# A nanobody against the helical surface of an EthD domain-containing protein

The surface this nanobody covers on its target, an EthD domain-containing protein, is built from helices. It mixes nonpolar side chains, which offer places to pack, with charged and polar ones, which offer salt bridges and hydrogen bonds.

Target sequence: MKKMIVFLKKKKGMSFEDFRDHYENVHVPLCGERIGHLIQDFRRYYPQNLNNLYHGRPDADASYDDGTSYDAIAVYTIKSEEALAELVRIGQDVEFQRLITQDEERFCDRAATREGVADEFTGLGING

Starting nanobody sequence: EVQLVESGGGLVQAGGSLRLSCVASGITVSDRAFAWYRQPPGNERDWVATIVKKGTNYADSVKGRFTVSRDNAKNTLYLQMNSLEPEDTATYYCWDIEDDIWGQGTLVTVSS

Predicted starting complex, target first:
């Protein structure tokens, strides 16, 4: 199945708690009402204490931040190719765009938020 | 002009029940997204519940005690509050998510 991944940055000046509460309690229900029938699974992850992969290495710059840290990661499992096509069509509807964009502006930095399609791989990569 | 008017607040003993109303004008409440928020004295506004066309969601602190519903004939949203606790003391607001309109609020005081 195809996954959609969204990397969200919170609105500047907004606390993380207010960002998470708005996303979970207002935005997610608003979206789910309109597209939830196309989604098999929808997971939200709120990263905490992100560290550079090079942490603890002698030459690592622990303070380096290239601006790619995000406040939430959302992963959508879309039911089928037909559901994906319908999701794209709904996403182009003017009233849907107005409603969703209006709410996004309440809690996230839309210019810094990114989305894409991803292939999922599972398992431990070990053959018996 | 869209307006929301809350009512039904008052003084109630712990363990009691109260039903808040949010009467809408300028829009219909059917199939429309709304939320209830509350502001305890001296604190920030906290989310209580959301109602959308096909569902409701509640804050953990009120789940099982509070219920949101609509009466389309009266163009009114309700917040039924049961098993009230002193920590539920707050001004309660309804919010029209779609037009970003808030009511003026109704005060609920729960005495021990």
């Amino acid at each position: 199945m195809k996954k959609m991944i969204v990397f969200l940055k919170k609105k500047k000046g907004m606390s993380f708690e207010d960002f998470r509460d708005h996303y979970e309690n207002v935005h997610v229900p608003l979206c789910g009402e309109r597209i939830g029938h196309l989604i098999q699974d929808f997971r939200r992850y709120y990263p905490q204490n992100l560290n550079n992969l090079y942490h603890g290495r002698p030459d690592a710059d622990a303070s380096y931040d290239d601006g790619t840290s995000y406040d939430a990661i959302a992963v959508y499992t879309i039911k089928s190719e037909e559901a994906l096509a319908e999701l794209v069509r709904i996403g182009q509807d003017v009233e849907f765009q107005r409603l969703i964009t209006q709410d996004e502006e309440r809690f996230c930095d839309r210019a810094a938020t990114r989305e894409g399609v991803a292939d999922e791989f599972t398992g431990l990569g070990i053959n018996g | 002009e869209v307006q929301l008017v809350e009512s039904g607040g008052g003084l109630v003993q712990a363990g009691g029940s109260l039903r808040l109303s949010c009467v809408a004008s300028g829009i219909t409440v059917s199939d429309r997204a709304f939320a209830w928020y509350r502001q305890p004295p001296g604190n920030e506004r906290d989310w209580v519940a959301t109602i959308v066309k096909k569902g409701t969601n509640y804050a953990d602190s009120v789940k099982g005690r509070f219920t949101v519903s609509r009466d389309n004939a009266k163009n009114t949203l309700y917040l039924q509050m049961n098993s009230l606790e002193p920590e539920d003391t707050a001004t309660y607001y309804c919010w029209d998510i779609e037009d970003d309109i808030w009511g003026q609020g109704t005060l609920v005081t729960v005495s021990s």

All structures and binding outcomes here are computer predictions, not measurements. Residues are numbered sequentially along each chain, without an antibody numbering scheme.

At the start, the binder's CDR2 loop lies against target N25, P29 and E33, and its framework residue W47 also rests on target N25. The CDR3 loop reaches target H22, V26, R34, L99, Q102 and R106. Every mutation is in the binder, and each variant is built from the best design so far and compared with it.

## CDR2 at target P29 and E33, with the CDR3 edge

The first variant is K53G+G55I. Binder K53 lies against target E33 and shares a backbone hydrogen bond with it, while G55 has no steady contact. The result is a predicted gain, and both mutations are kept. The new I55 packs against target E33, G53 only grazes it, and binder K54 loses its own backbone hydrogen bond there. Added nonpolar contact may outweigh the lost bonds, but neither mutation can be credited alone.

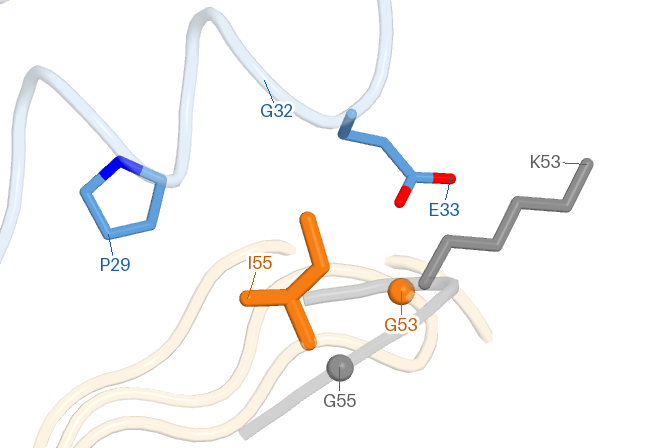
K53G+G55I beside target P29, G32 and E33, with old side chains in gray, new ones in orange and target residues in blue. Here and below, any dashes link polar atoms that lie close in one sampled model; the description keeps to bonds found in a majority of the models.

N57Y+E98I changes both loops. Binder N57 brushes target E24 and P29, while E98 rests on target L99 and has a backbone hydrogen bond with Q102. A large predicted loss follows. The variant has no reliable modelled placement, so contacts cannot tell us which mutation is responsible.

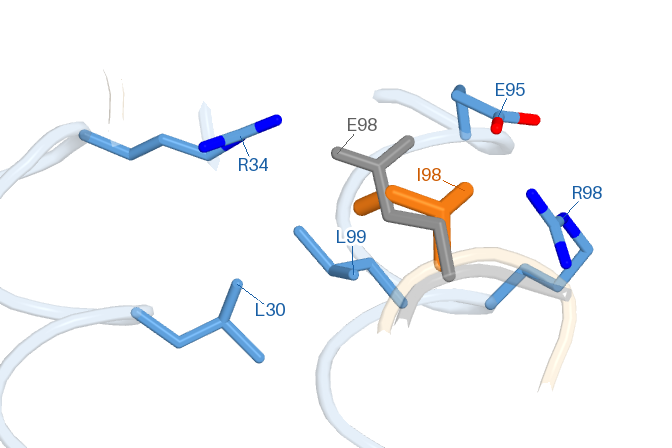
E98I with target L30, R34, E95, R98 and L99.

V52A shortens a binder side chain that sits against target P29, L30 and E33. It brings a predicted gain and is carried forward. The alanine still meets target P29, and binder I55 now reaches that proline too. A smaller residue here probably lets the loop settle closer to the helix.

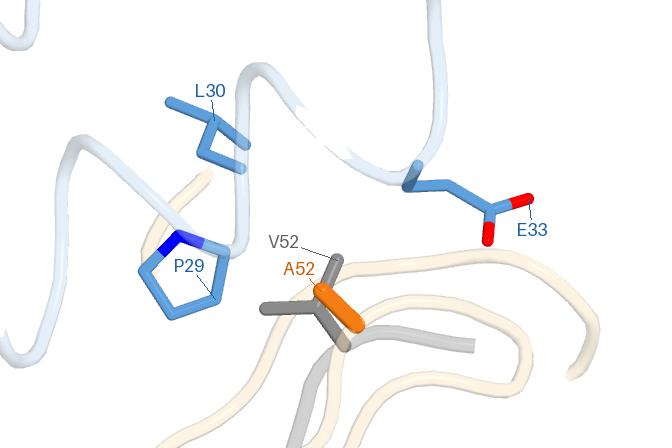
V52A facing target P29, L30 and E33.

In A52F+D99S, the binder alanine on target P29 becomes aromatic, and binder D99, in faint contact with target R98 and Q102, loses its charge. The predicted loss is large, and no dependable complex emerges. A phenyl ring may crowd the helix, although the serine could also contribute.

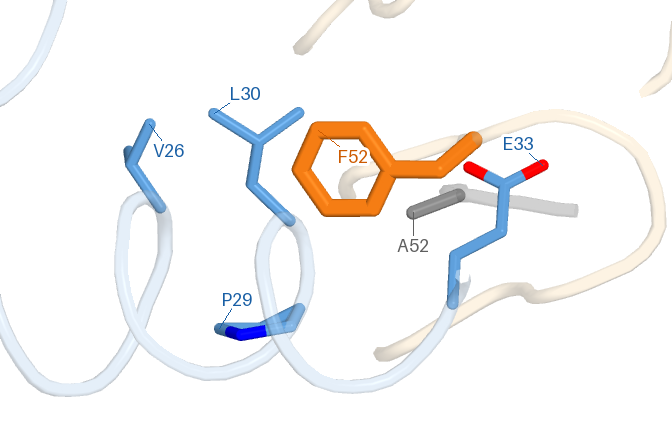
A52F among target V26, P29, L30 and E33.

T50G+D99Q replaces binder T50, which hydrogen-bonds to the backbone of target N25 and leans on P29, along with binder D99, which skims target R98 and Q102. This pair gives a large predicted loss, with the binder's position left uncertain. Glycine has neither the hydroxyl nor the methyl of threonine, a plausible cost that cannot be separated here from that of D99Q.

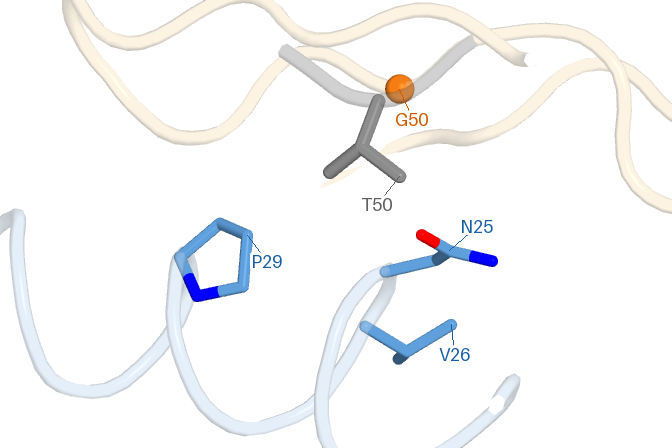
T50G next to target N25, V26 and P29.

## The polar rim of CDR3 and the turn of CDR2

E98N exchanges an acid for a shorter, neutral amide. In the current model, binder E98 packs against target L99, has a backbone hydrogen bond with target R98 and sits near the like charge of target E95. Predicted binding is essentially unchanged, and the mutation is not adopted. The asparagine keeps only the contact with target L99, so relief of repulsion may offset the lost bond.

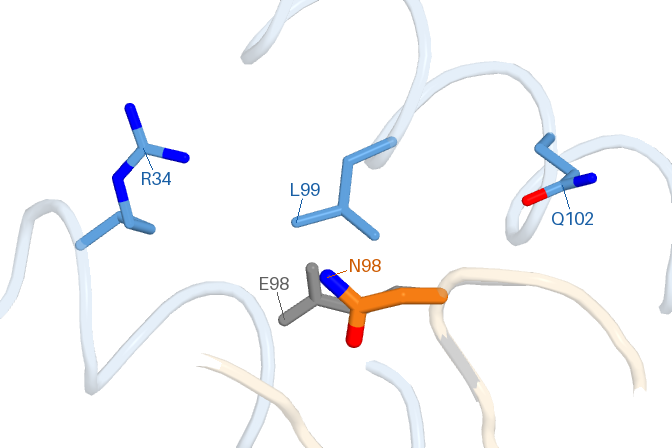
E98N near target R34, L99 and Q102.

T56I alters a CDR2 residue that makes no lasting contact with the target. The outcome is a predicted gain, so I56 joins the best design so far. The isoleucine makes no steady contact either, but binder I97, over in CDR3, now packs against target L30. The effect may be indirect, through loop shape or the seating of the binder; local contacts do not explain it.

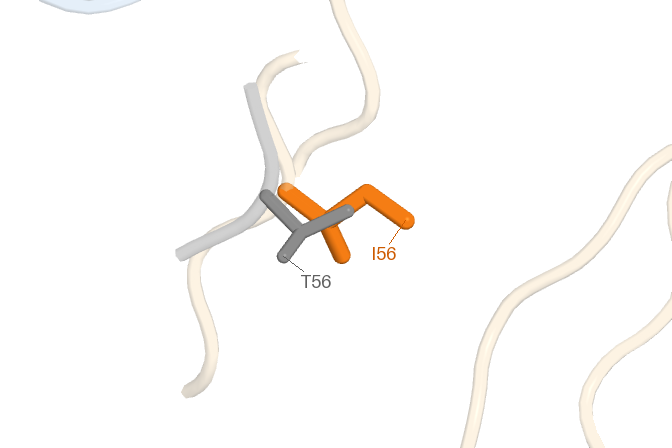
T56I, with no target residue near enough to be drawn.

D100S removes the binder carboxylate that forms a salt bridge with target R106. This produces a predicted loss. Serine scarcely reaches the arginine, and a new salt bridge between binder D99 and target R98 apparently does not compensate. An acid seems better suited than a short, neutral side chain to this positively charged spot.

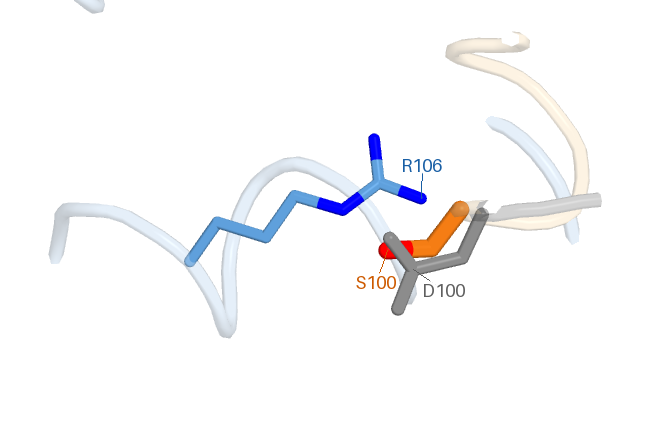
D100S opposite target R106.

G53D puts an acid where the binder's glycine only grazes target E33. The prediction stays about level, and glycine is retained. The aspartate packs against target E33 despite their like charges, binder I55 gains a backbone hydrogen bond to that glutamate, and the bridge from binder D100 to target R106 disappears. These changes may cancel, which also suggests that the bridge is not indispensable.

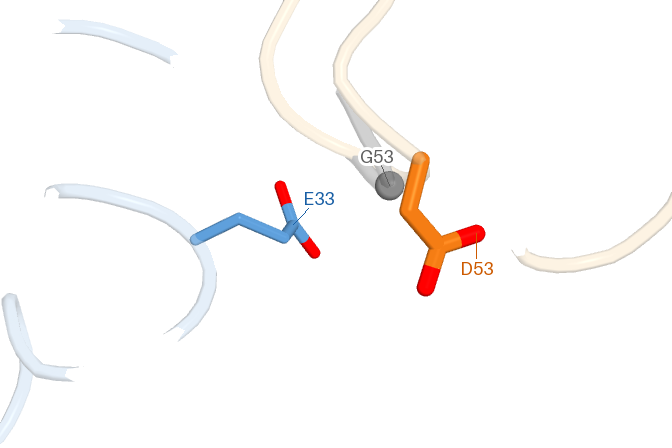
G53D beside target E33.

## Around target L99 and L30

E98Y introduces an aromatic ring with a hydroxyl. In the best design so far, binder E98 forms a salt bridge with target R34, rests on L99 and has a backbone hydrogen bond with Q102. The variant shows a predicted loss. Tyrosine stays on target L99 and hydrogen-bonds to target E95, but the salt bridges to target R34 and R106 are both gone. Those costs may dominate, even though binder E44 no longer sits near the like charge of target D18.

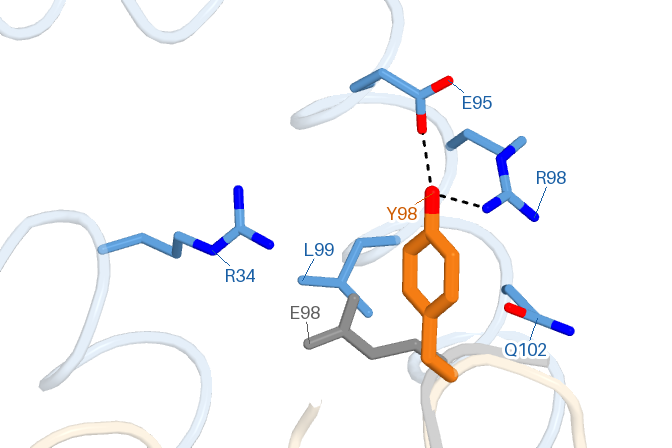
E98Y with target R34, E95, R98, L99 and Q102.

E98F places a ring without a hydroxyl at the same site, replacing the glutamate that engages target R34, L99 and Q102. Here the predicted loss is large. Phenylalanine preserves the packing on target L99 and the backbone bond with Q102, but cannot form the salt bridge. Since asparagine gave up the charge at no evident cost, the likelier problem is a bulky, nonpolar ring among polar neighbors.

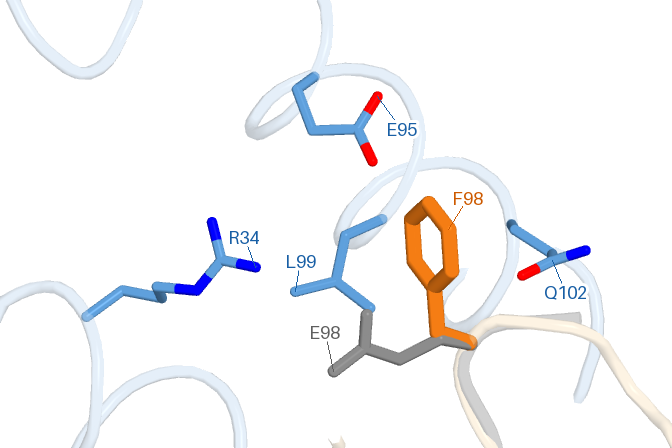
E98F with target R34, E95, L99 and Q102.

A33N+E98N combines a change in CDR1, where binder A33 hardly reaches target L30, with replacement of the glutamate that contacts target R34, L99 and Q102. Together they yield a predicted gain, and both are kept. Binder N33 now packs against target L30, while N98 holds on to target L99. E98N alone was neutral in an earlier design, which points toward the added reach at position 33, although A33N is not tested alone.

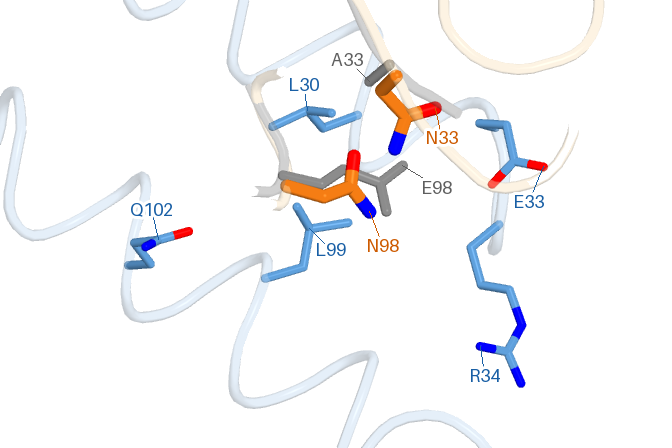
A33N+E98N with target L30, E33, R34, L99 and Q102.

A52V+N98Y enlarges two binder residues: A52, now nestled against target P29, L30 and E33, and N98, on target L99. A large predicted loss results, and the binder cannot be placed with confidence. Valine and tyrosine each fared worse at these positions in earlier single comparisons, so both may contribute.

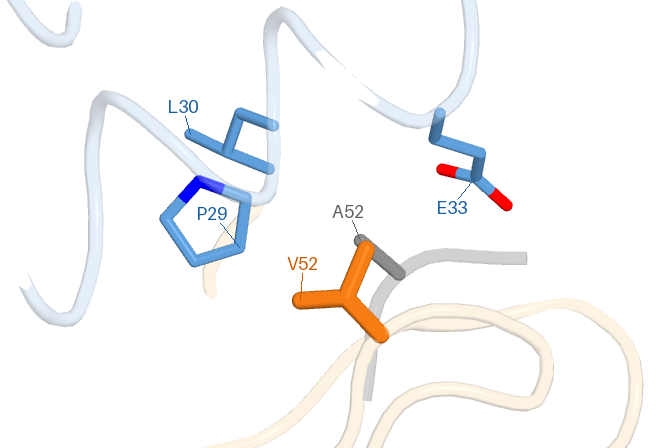
A52V beside target P29, L30 and E33.

A52V+N98D again replaces the alanine that meets target P29, L30 and E33, this time turning the asparagine on target L99 into an acid. It too is a large predicted loss. Valine touches the same residues as alanine, yet binder T50 comes off target P29, and binder I55 off P29 and G32. Binder D98 has a backbone hydrogen bond with target Q102 but leaves L99. Valine may prop its neighbors away from the helix, though the aspartate's share is unknown.

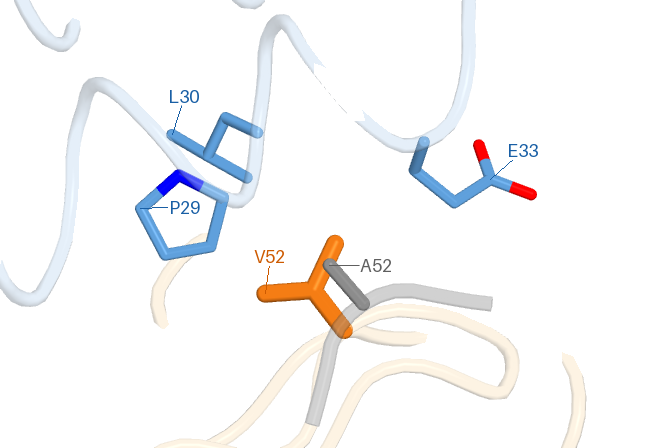
A52V and the target residues P29, L30 and E33.

In I55Y+N98R, the outgoing binder isoleucine covers target P29, G32 and E33, and the asparagine lies on target L99. The prediction is a large loss. With no trustworthy arrangement of the complex, crowding by either larger side chain remains a guess.

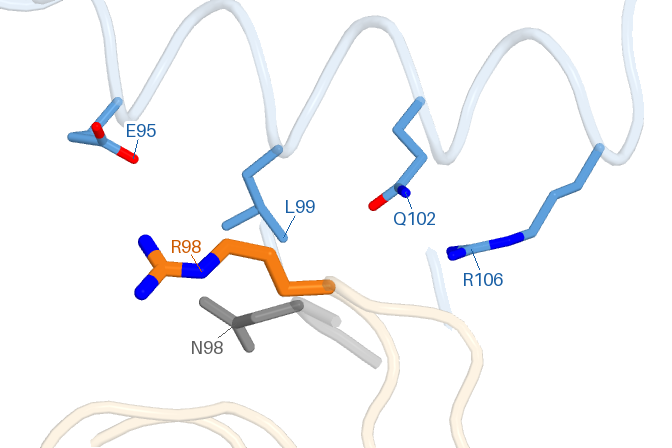
N98R, laid onto the earlier design's pose, with target E95, L99, Q102 and R106.

## Along the target helix from N25 to E33

T50V keeps nearly the same shape but swaps a hydroxyl for a methyl. Binder T50 hydrogen-bonds to the backbone of target N25 and packs against P29. The swap causes a large predicted loss. Valine maintains the proline contact but cannot make the hydrogen bond. Because so little else changes, the hydroxyl is probably what matters, a reading that also fits the variant containing T50G.

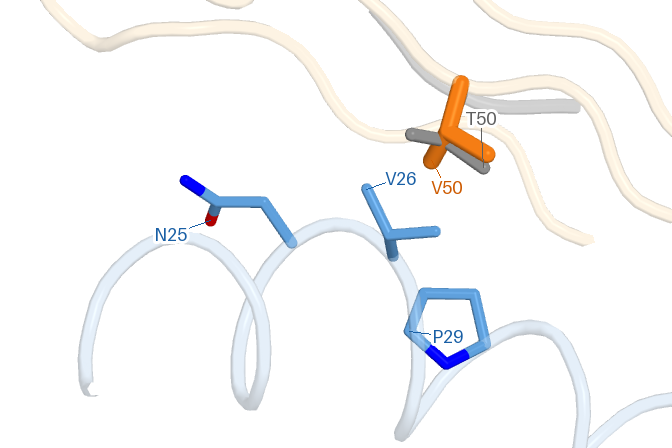
T50V next to target N25, V26 and P29.

G53N adds a neutral amide where the binder's glycine lightly touches target E33. The result is a predicted loss, even though asparagine both packs against that glutamate and hydrogen-bonds to it. The contacts do not explain this, nor why the similarly sized aspartate was tolerated.

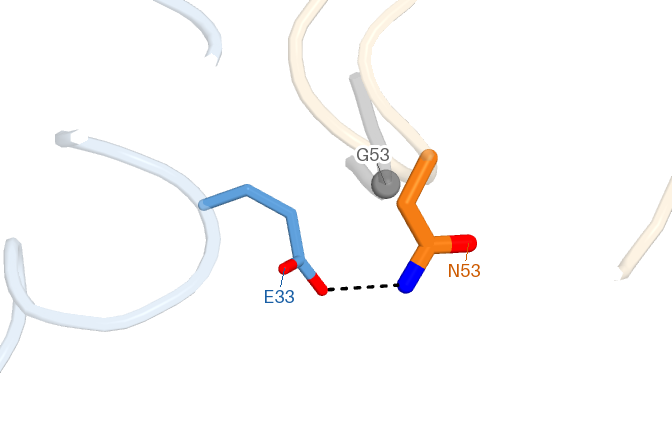
G53N beside target E33.

N33V+N98Y replaces the binder asparagines that rest on target L30 and L99, respectively. This variant suffers a large predicted loss and has no well-defined position on the target. Tyrosine at 98 was already unfavorable alone, so the result says little about valine at 33.

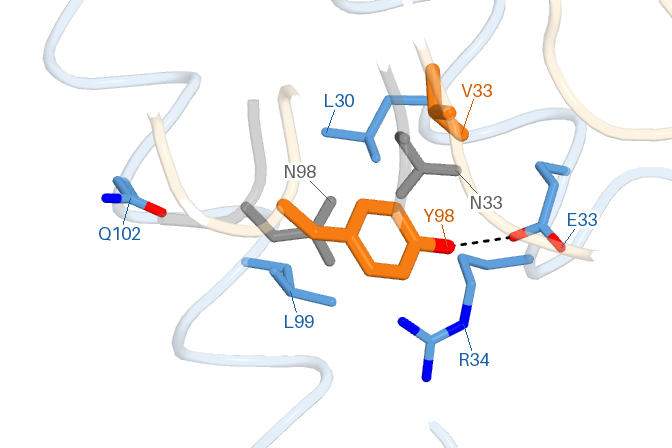
N33V+N98Y with target L30, E33, R34, L99 and Q102.

N57D+I97H changes binder N57, which skims target E24, N25 and P29, and binder I97, which packs against target V26 and L30 and has a backbone hydrogen bond with R106. The pair leads to a large predicted loss, without a reliable model of the complex. Histidine may suit the nonpolar patch poorly, and aspartate may be repelled by target E24, but neither effect is isolated.

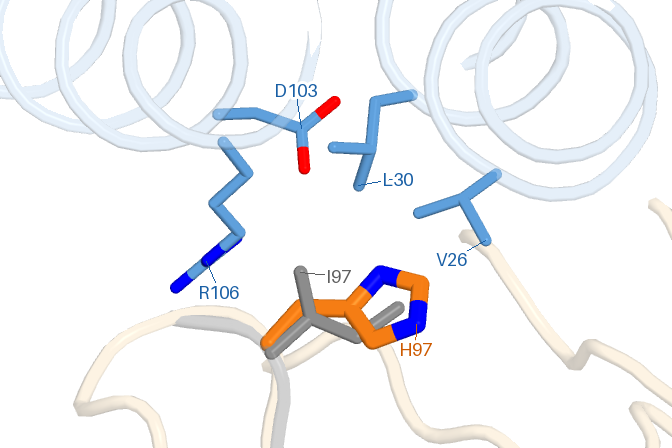
I97H, laid onto the earlier design's pose, with target V26, L30, D103 and R106.

## The interface as a whole

The best design overall carries A33N+V52A+K53G+G55I+T56I+E98N. It shows a large predicted gain over the starting nanobody, and its interface is modelled with confidence.

Final nanobody sequence: EVQLVESGGGLVQAGGSLRLSCVASGITVSDRNFAWYRQPPGNERDWVATIAGKIINYADSVKGRFTVSRDNAKNTLYLQMNSLEPEDTATYYCWDINDDIWGQGTLVTVSS

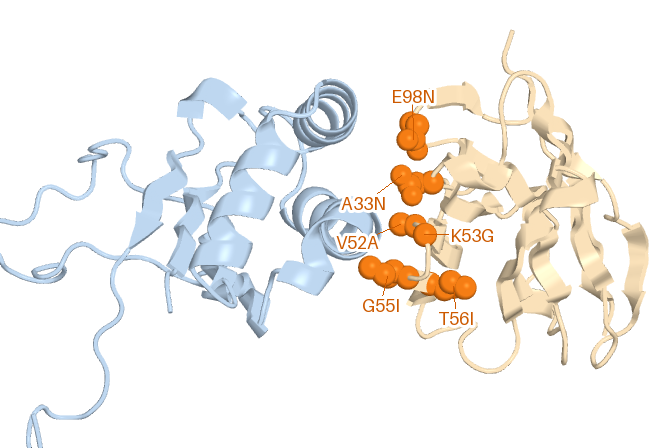
The whole final complex, with the target in pale blue, the binder in pale orange and side chains that differ from the start as orange spheres.

The predictions favor a binder that fits closely over target V26, P29 and L30 and adds well-placed polar contacts around them. In CDR2, that means threonine at 50 for its hydrogen bond to the backbone of target N25, and a small alanine at 52. Glycine at 53 and isoleucine at 55 are favored as a pair, with the isoleucine covering target P29, G32 and E33. Isoleucine at binder position 56 helps without a steady contact, and asparagine at 33 extends CDR1 to target L30.

In CDR3, binder I97 covers target V26 and L30, and an acid at 100 suits target R106. Binder position 98, over target L99, does best with asparagine or glutamate. The binder's W47 and W95 also carry the modelled interface, the former on target N25 and the latter on target H22, V26 and R106, though neither is varied.

On the binder, the predictions argue against aromatic rings at 98, side chains larger than alanine at 52, asparagine at 53, and removing the hydroxyl at 50 or the acid at 100. Substitutions seen only in unfavorable pairs, such as I55Y or I97H, call for caution, but their individual effects remain unknown.